Researcher: A tryptophan on one of the target's helices lies among the antibody's heavy-chain loops. The target is a bacterial transcription activator effector binding domain-containing protein from Bifiguratus adelaidae: MGYQIVDIPERHFLVNEVTIKDHHTSTWKPITDAAFSYLKQFADEAGVALKNETKLYPDDPSDVSLAEVRFWPGYRLADNADIRAIKSKIASTQVRPTSDLAKVDFKVVTLPKQKGAIAFHDAKVDSDGDGKSWGALWAALEGDQDWAMNSQQHLVYSMVRDGDRPEVGYDIVIPVIPKQ

The starting Fv is: VH: EVQLVESGAEVKKPGASVKVSCKASGYTFVTYFIHWVRQAPGQRLEWMGWIYPARSKTKYSQKFQDRVTITRDTSASTAYMELSSLRSEDTAIYYCARPNPYDEDVPFWLTLGYLAYWGQGTLVTVSS VL: QSALTQPASVSGSPGQSITISCTGTSSDVGDFFDVSWFQQHPGKAPKLMLYDDSKRPSGVSSRFSGSKSGNTASLTISGLQAEDEADYYCSSLTSNPAVVFGGGTKLTVL

Structure prediction before any mutation:
Amino acid sequence: MGYQIVDIPERHFLVNEVTIKDHHTSTWKPITDAAFSYLKQFADEAGVALKNETKLYPDDPSDVSLAEVRFWPGYRLADNADIRAIKSKIASTQVRPTSDLAKVDFKVVTLPKQKGAIAFHDAKVDSDGDGKSWGALWAALEGDQDWAMNSQQHLVYSMVRDGDRPEVGYDIVIPVIPKQ
Amino acid sequence: EVQLVESGAEVKKPGASVKVSCKASGYTFVTYFIHWVRQAPGQRLEWMGWIYPARSKTKYSQKFQDRVTITRDTSASTAYMELSSLRSEDTAIYYCARPNPYDEDVPFWLTLGYLAYWGQGTLVTVSS
Amino acid sequence: QSALTQPASVSGSPGQSITISCTGTSSDVGDFFDVSWFQQHPGKAPKLMLYDDSKRPSGVSSRFSGSKSGNTASLTISGLQAEDEADYYCSSLTSNPAVVFGGGTKLTVL
């Protein structure tokens, strides 16, 4: 699996925080679908343009309780989005949940301009999920002589490319810092 | 086909250490957790810990955390479990096991999976 | 101290159905954890019979079924056969994350 070290511009994301409380697979997809649905309802009502579908993983599950691991399904915001206005609208806009499966817990997450290790997950080839792609990227990065994952800040993410659907595939991204 | 082949039986004295190997084949070694589980004669299965080889991340049972070290060699597709300060009650069969993830919609790193594949077991005998 | 409690033994006659229970204390079973069931014959490694409470891996007889209600998981073996005589273990994940096993149940076929 190939990867590249690239310059990533500053990015803003609108996310709905999900805490992993039920490991059972029969409830995971409905929870995720609900989280995305509530974001879309908010964005339509607030007049917010949503770009690439993303999933942000702020916690390393090996380092935290499974009951407290955070998961951030979301969307990239346009480069020209009015972030202050969006944050104000989050505080004042009511979204009607259709179920108790997922809550409304919206945030704007800003990732600074940074270097990232990026690879493509081909979802049509690997129907068992993206675990092989993530593992390969982490193993390759361990062998990289110049760049390492930031051990103090474990946010990694996936982002669907322009015009693609998640079923085709998506980029997986590990932000990196220089090796000591 | 997925296979986990463990090293041969060991006889040790109290106070020594033992290092059991688990060579994986038939899959991409770094992408799946490896668990270590032991079973003393006539006793229950006991989980000792896991390693995620891609990141060399580990978690240990509280019972064993002061004496167990789980490592891997990615070029050899092999995981290792080392248990130090051996006692007679450490006499057991030591298994490695590989999970499968549950389904494609769960974030891959949130699942330790279910223990689908097992090594044949390594008997470690601790006697004076 | 085990977080999963199983009966020490259970018995049945050929052709009967039997059920082995696995009861968790607190939230170790249910909220974040699936239950797996393992069969172990003497001198052999455990064999996975059920995962995710009730799913069967390829090659496991449909005579083995599972369910979970509240903090109790159950393994049911229908049409009991002599080869079913073995030790049976449940397991679950904890929030740590870690794995816990039940104490095991010896099934005797009379």

Modeller: That is Trp138. Target residues carry no prefix, while H: and L: mark the antibody's heavy and light chains, each numbered sequentially. Every structure and every gain, loss or tie here is computed rather than measured.

Researcher: What do H:A54Y and H:D103E do?

Modeller: Predicted affinity decreases. In CDR-H2, H:Tyr54 trades alanine's contact with Gly135 for Trp138, and H:Lys57 loses its salt bridge to Asp60. In CDR-H3, H:Glu103 leaves Thr25 and hydrogen-bonds to the backbone of Thr27, Trp28 and Lys29, apparently without compensating.

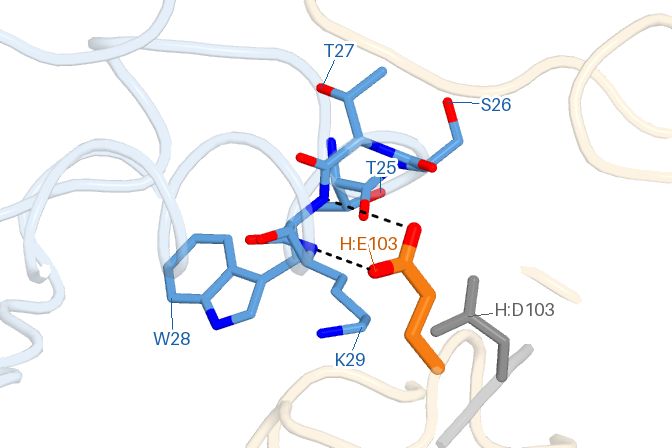
H:D103E near Thr25 to Lys29, with the old side chain gray, the new one orange and target residues blue. The close-ups each come from a single predicted structure, whose polar contacts are dashed; a bond that most other predictions lack is treated as absent in the text.

Researcher: And H:Y102S, H:V106N and H:L110W, all in CDR-H3?

Modeller: The variant ranks about level, so the starting design remains the current lead. H:Ser102 only grazes Thr25, H:Asn106 still meets Trp28, and H:Trp110 keeps Pro61 but loses Ile20 and Trp28. These positions seem to have some latitude.

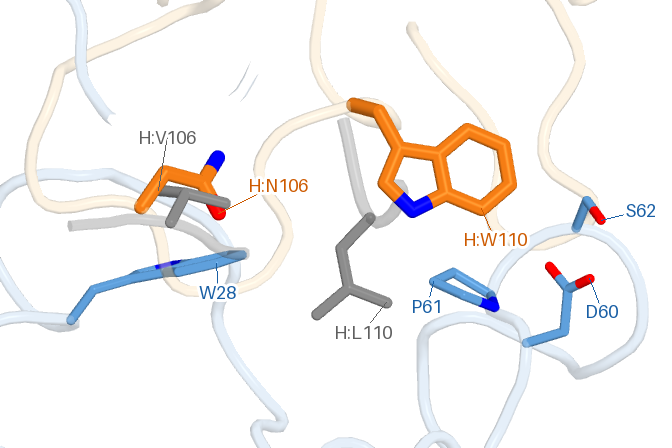
H:L110W and H:V106N near Trp28 and Pro61, with the old binder overlaid on the new pose.

Researcher: What about H:A54V, H:P107A and L:G30R?

Modeller: They are predicted to impair binding. H:Val54 shifts from Gly135 to Trp138. H:Ala107 retains Tyr57 but loses Trp28 and Phe71, aromatics that probably suit proline's nonpolar ring. Light-chain position 30 makes no lasting contact either way.

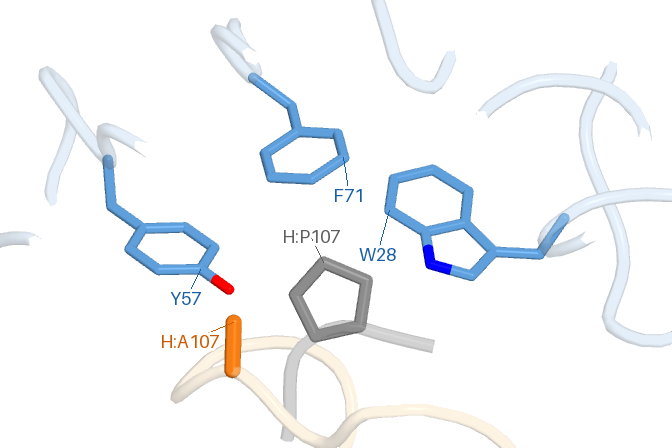
H:P107A beside Trp28, Tyr57 and Phe71.

Researcher: How do H:R55M, H:W109A and H:L110K fare?

Modeller: The modelled interaction gets much weaker. Methionine keeps arginine's contact with Trp138 but cannot form its salt bridge to Asp60. H:Ala109 gives up Tyr57 and Val69, while H:Lys110 loses leucine's snug fit against Ile20, Trp28 and Pro61. Lost charge pairing and lost hydrophobic packing may both contribute.

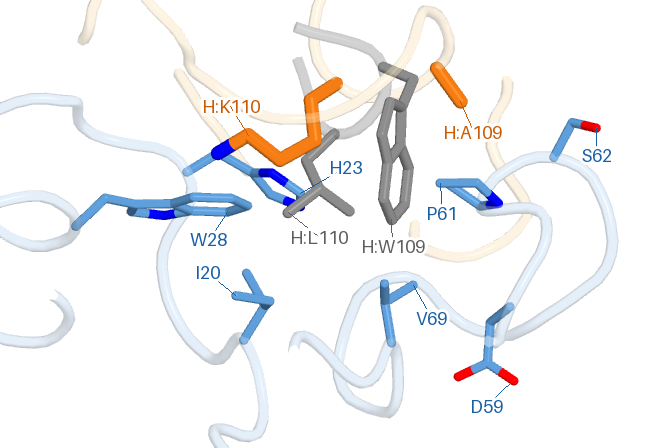
H:W109A and H:L110K near Ile20, Trp28, Pro61 and Val69.

Researcher: And H:T31F with L:F33Y?

Modeller: Predicted affinity decreases sharply. In CDR-H1, threonine touches Lys132 and Gly135, whereas phenylalanine spreads across Trp134, Gly135 and Trp138. The ring may crowd CDR-H2, since H:Tyr52 loses Trp138, H:Ala54 loses Gly135 and H:Lys57 loses Asp60. L:Tyr33 drops a faint contact with His23.

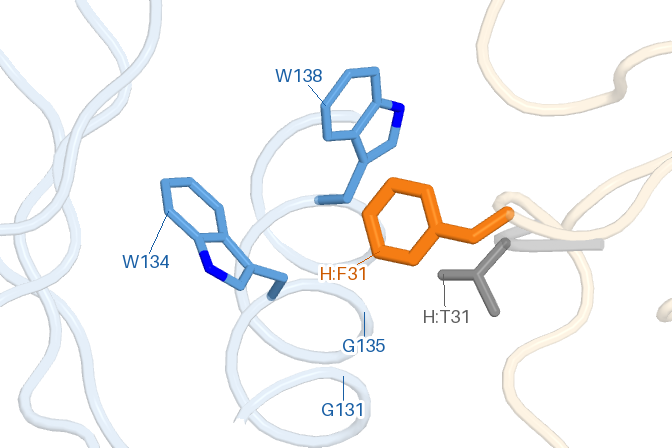
H:T31F near Trp134, Gly135 and Trp138, with the old binder overlaid on the new pose.

Researcher: What if H:A54Y is paired with H:Y102I?

Modeller: That ranks lower. H:Ile102 preserves the Thr25 contact. H:Tyr54 again swaps Gly135 for Trp138 and now hydrogen-bonds to Asp60, while H:Lys57 loses its salt bridge there, possibly a poor exchange.

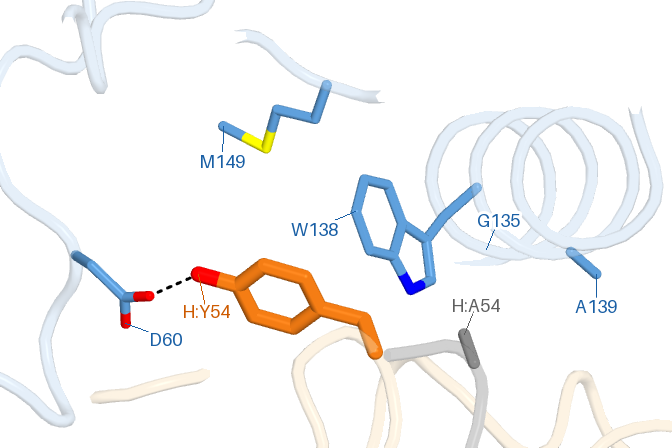
H:A54Y near Asp60, Gly135 and Trp138.

Researcher: What about H:K57Y, H:V106I and H:W109T?

Modeller: The combination is predicted to diminish binding. H:Tyr57 offers Asp60 a hydrogen bond in place of lysine's salt bridges to Asp60 and Asp63. H:Ile106 stays against Trp28, but H:Thr109 holds only Pro61, seemingly too small to reach Tyr57 and Val69.

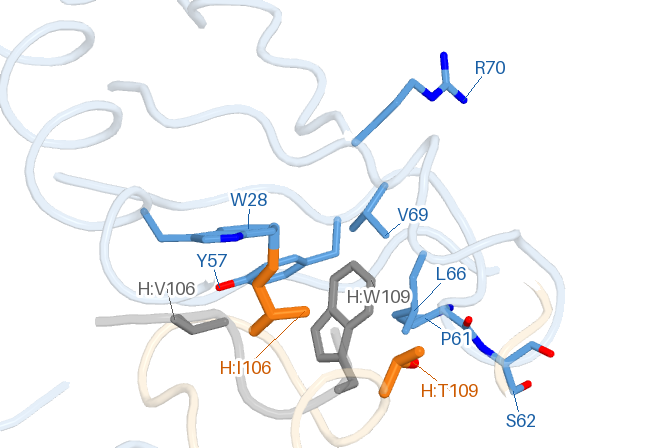
H:W109T and H:V106I near Trp28, Tyr57, Pro61 and Val69.

Researcher: And H:E104K with H:T111L?

Modeller: Predicted affinity increases, making this the current lead. Glutamate only skims the target's Ser127 to Gly129 loop, whereas lysine rests against Asp128. Removing a negative charge beside that aspartate plausibly helps. H:Leu111 brushes Trp28 instead of His23, and its share cannot be separated.

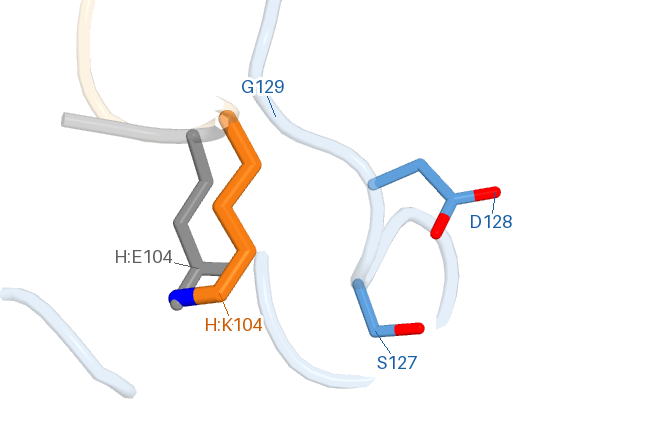
H:E104K beside Ser127, Asp128 and Gly129.

Researcher: On that background, what do H:D103E and L:D34S do?

Modeller: Predicted binding is essentially unchanged, so neither is kept. The longer glutamate settles closer against Thr25, and H:Tyr114 gains contact there too. In CDR-L1, serine sits as loosely as aspartate did, near His24.

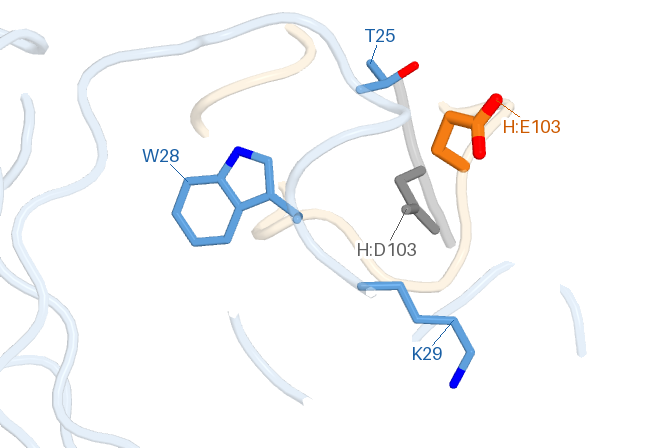
H:D103E near Thr25, Trp28 and Lys29.

Researcher: What about H:D103E with H:K104P and H:Y114K?

Modeller: These are predicted to boost binding, and all three join H:Leu111 in the current lead. H:Glu103 now makes a backbone-to-backbone hydrogen bond with Asp128. H:Pro104 keeps lysine's contact with Asp128, so a positive charge seems unnecessary, and proline may stiffen the loop in a useful shape. H:Lys114 grazes Thr25, where tyrosine had no stable contact. Nearby, H:Tyr102 moves from Thr25 to Gly131, H:Tyr32 gains Lys132 and H:Ala54 gains Ala139. No single substitution can take the credit.

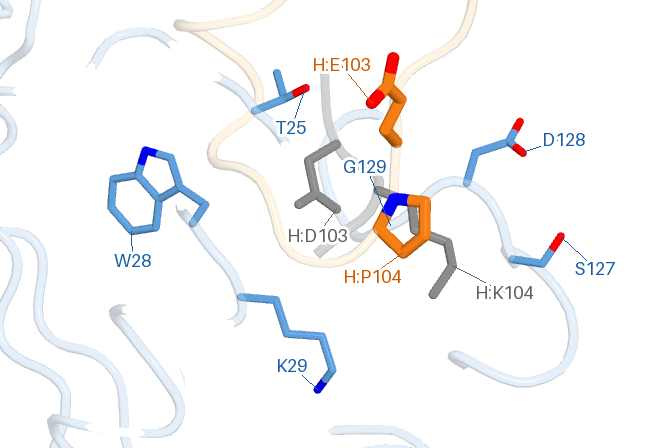
H:K104P and H:D103E near Thr25, Trp28 and Asp128.

Researcher: How do H:Y52L, H:L111N and L:F33L compare?

Modeller: The modelled interaction gets weaker. H:Tyr52 lies against Trp138 and hydrogen-bonds to the Gly135 backbone; leucine, lacking ring and hydroxyl, does neither. L:Leu33 keeps His23 but loses Leu66, and H:Asn111 loses a slight touch on Thr25.

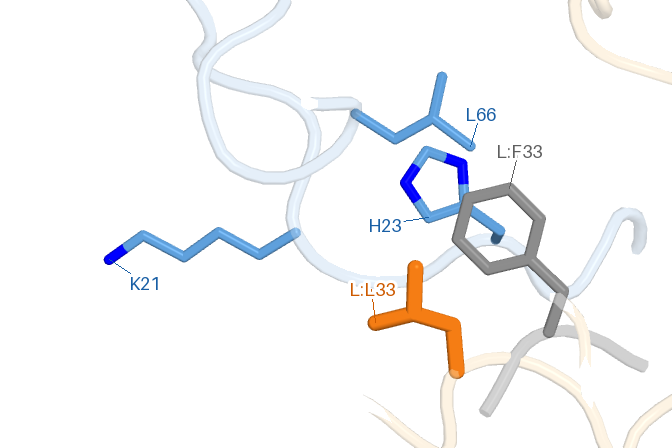
L:F33L near Lys21, His23 and Leu66.

Researcher: And H:Y32S, H:L111V and L:F32Y?

Modeller: That variant ranks far lower. L:Tyr32 gains Lys21 and a backbone hydrogen bond with His23, which phenylalanine only skims. However, H:Ser32 loses Lys132, whose long side chain suits an aromatic neighbor, and H:Val111 slips off Thr25. These modest losses do not clearly explain so large a drop.

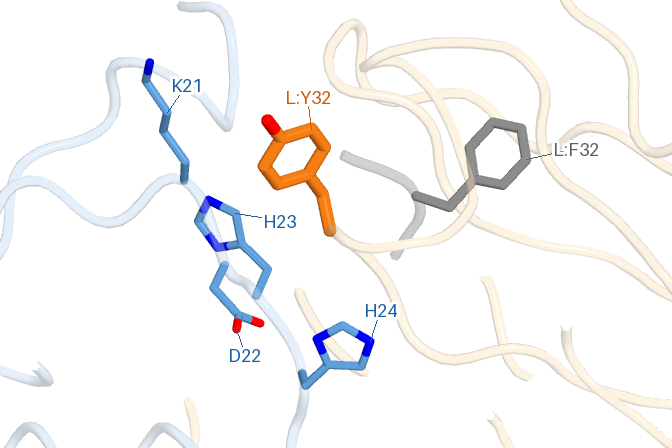
L:F32Y beside Lys21, Asp22, His23 and His24.

Researcher: What do H:A54W and L:S95L do?

Modeller: They are predicted to impair binding greatly. In CDR-L3, leucine keeps serine's backbone hydrogen bond with Leu66 and adds packing there. H:Trp54 abandons Gly135 and Ala139 for Trp138, and H:Lys57 loses its bonds to Asp60 and Ser62. Every larger residue at heavy position 54 leaves Gly135, suggesting little room against the helix, although none is tested alone.

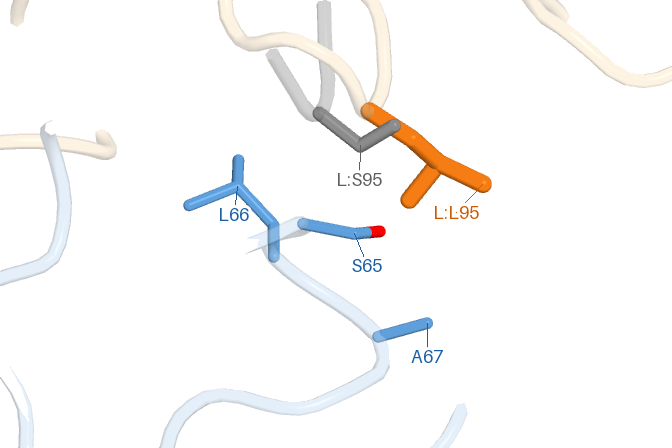
L:S95L beside Ser65, Leu66 and Ala67.

Researcher: And H:F108I with L:D53H?

Modeller: Predicted affinity decreases steeply. H:Phe108 lies against Gly131, Trp134 and Trp138, while isoleucine merely grazes Gly131, so a flat aromatic ring probably fits better. H:Tyr32 also loses Lys132, and in CDR-L2, L:His53 gives up aspartate's faint contact with His24.

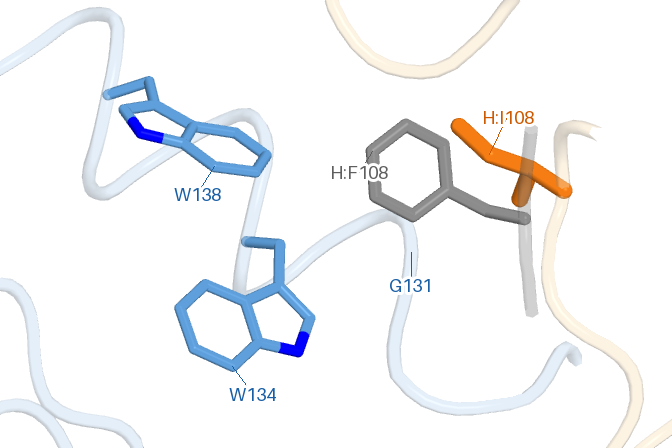
H:F108I beside Gly131, Trp134 and Trp138.

Researcher: Which design comes out best overall?

Modeller: The one carrying H:D103E, H:E104P, H:T111L and H:Y114K. It ranks far higher than the start, with a confidently predicted interface: VH: EVQLVESGAEVKKPGASVKVSCKASGYTFVTYFIHWVRQAPGQRLEWMGWIYPARSKTKYSQKFQDRVTITRDTSASTAYMELSSLRSEDTAIYYCARPNPYEPDVPFWLLLGKLAYWGQGTLVTVSS VL: QSALTQPASVSGSPGQSITISCTGTSSDVGDFFDVSWFQQHPGKAPKLMLYDDSKRPSGVSSRFSGSKSGNTASLTISGLQAEDEADYYCSSLTSNPAVVFGGGTKLTVL

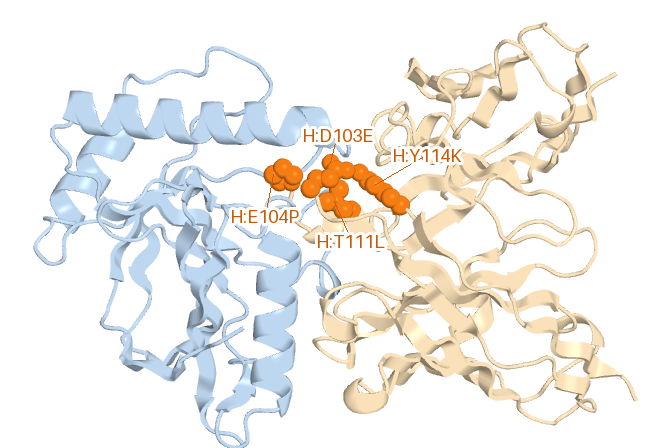
The final complex, with the target pale blue, the binder pale orange and side chains that differ from the start as orange spheres.

Researcher: What does this target want from a binder?

Modeller: With the caution that the substitutions come in groups, the predictions favor aromatics against the Trp138 helix, namely H:Phe108, H:Tyr52 and H:Tyr32, with small H:Thr31 and H:Ala54 beside Gly135. They favor H:Pro107 against Trp28, bulky H:Trp109 against Tyr57 and Pro61, and a hydrophobic residue at heavy position 110. Positive H:Arg55 and H:Lys57 complement the acidic loop bearing Asp60 and Asp63, while H:Glu103 and H:Pro104 engage Asp128 through backbone bonding and packing. The light chain supports these contacts around His23, Thr25 and Leu66.

The changes they disfavor are bulk at heavy positions 31 and 54, smaller side chains in place of the interface rings just named, loss of the CDR-H2 salt bridges and, probably, a negative charge at heavy position 104.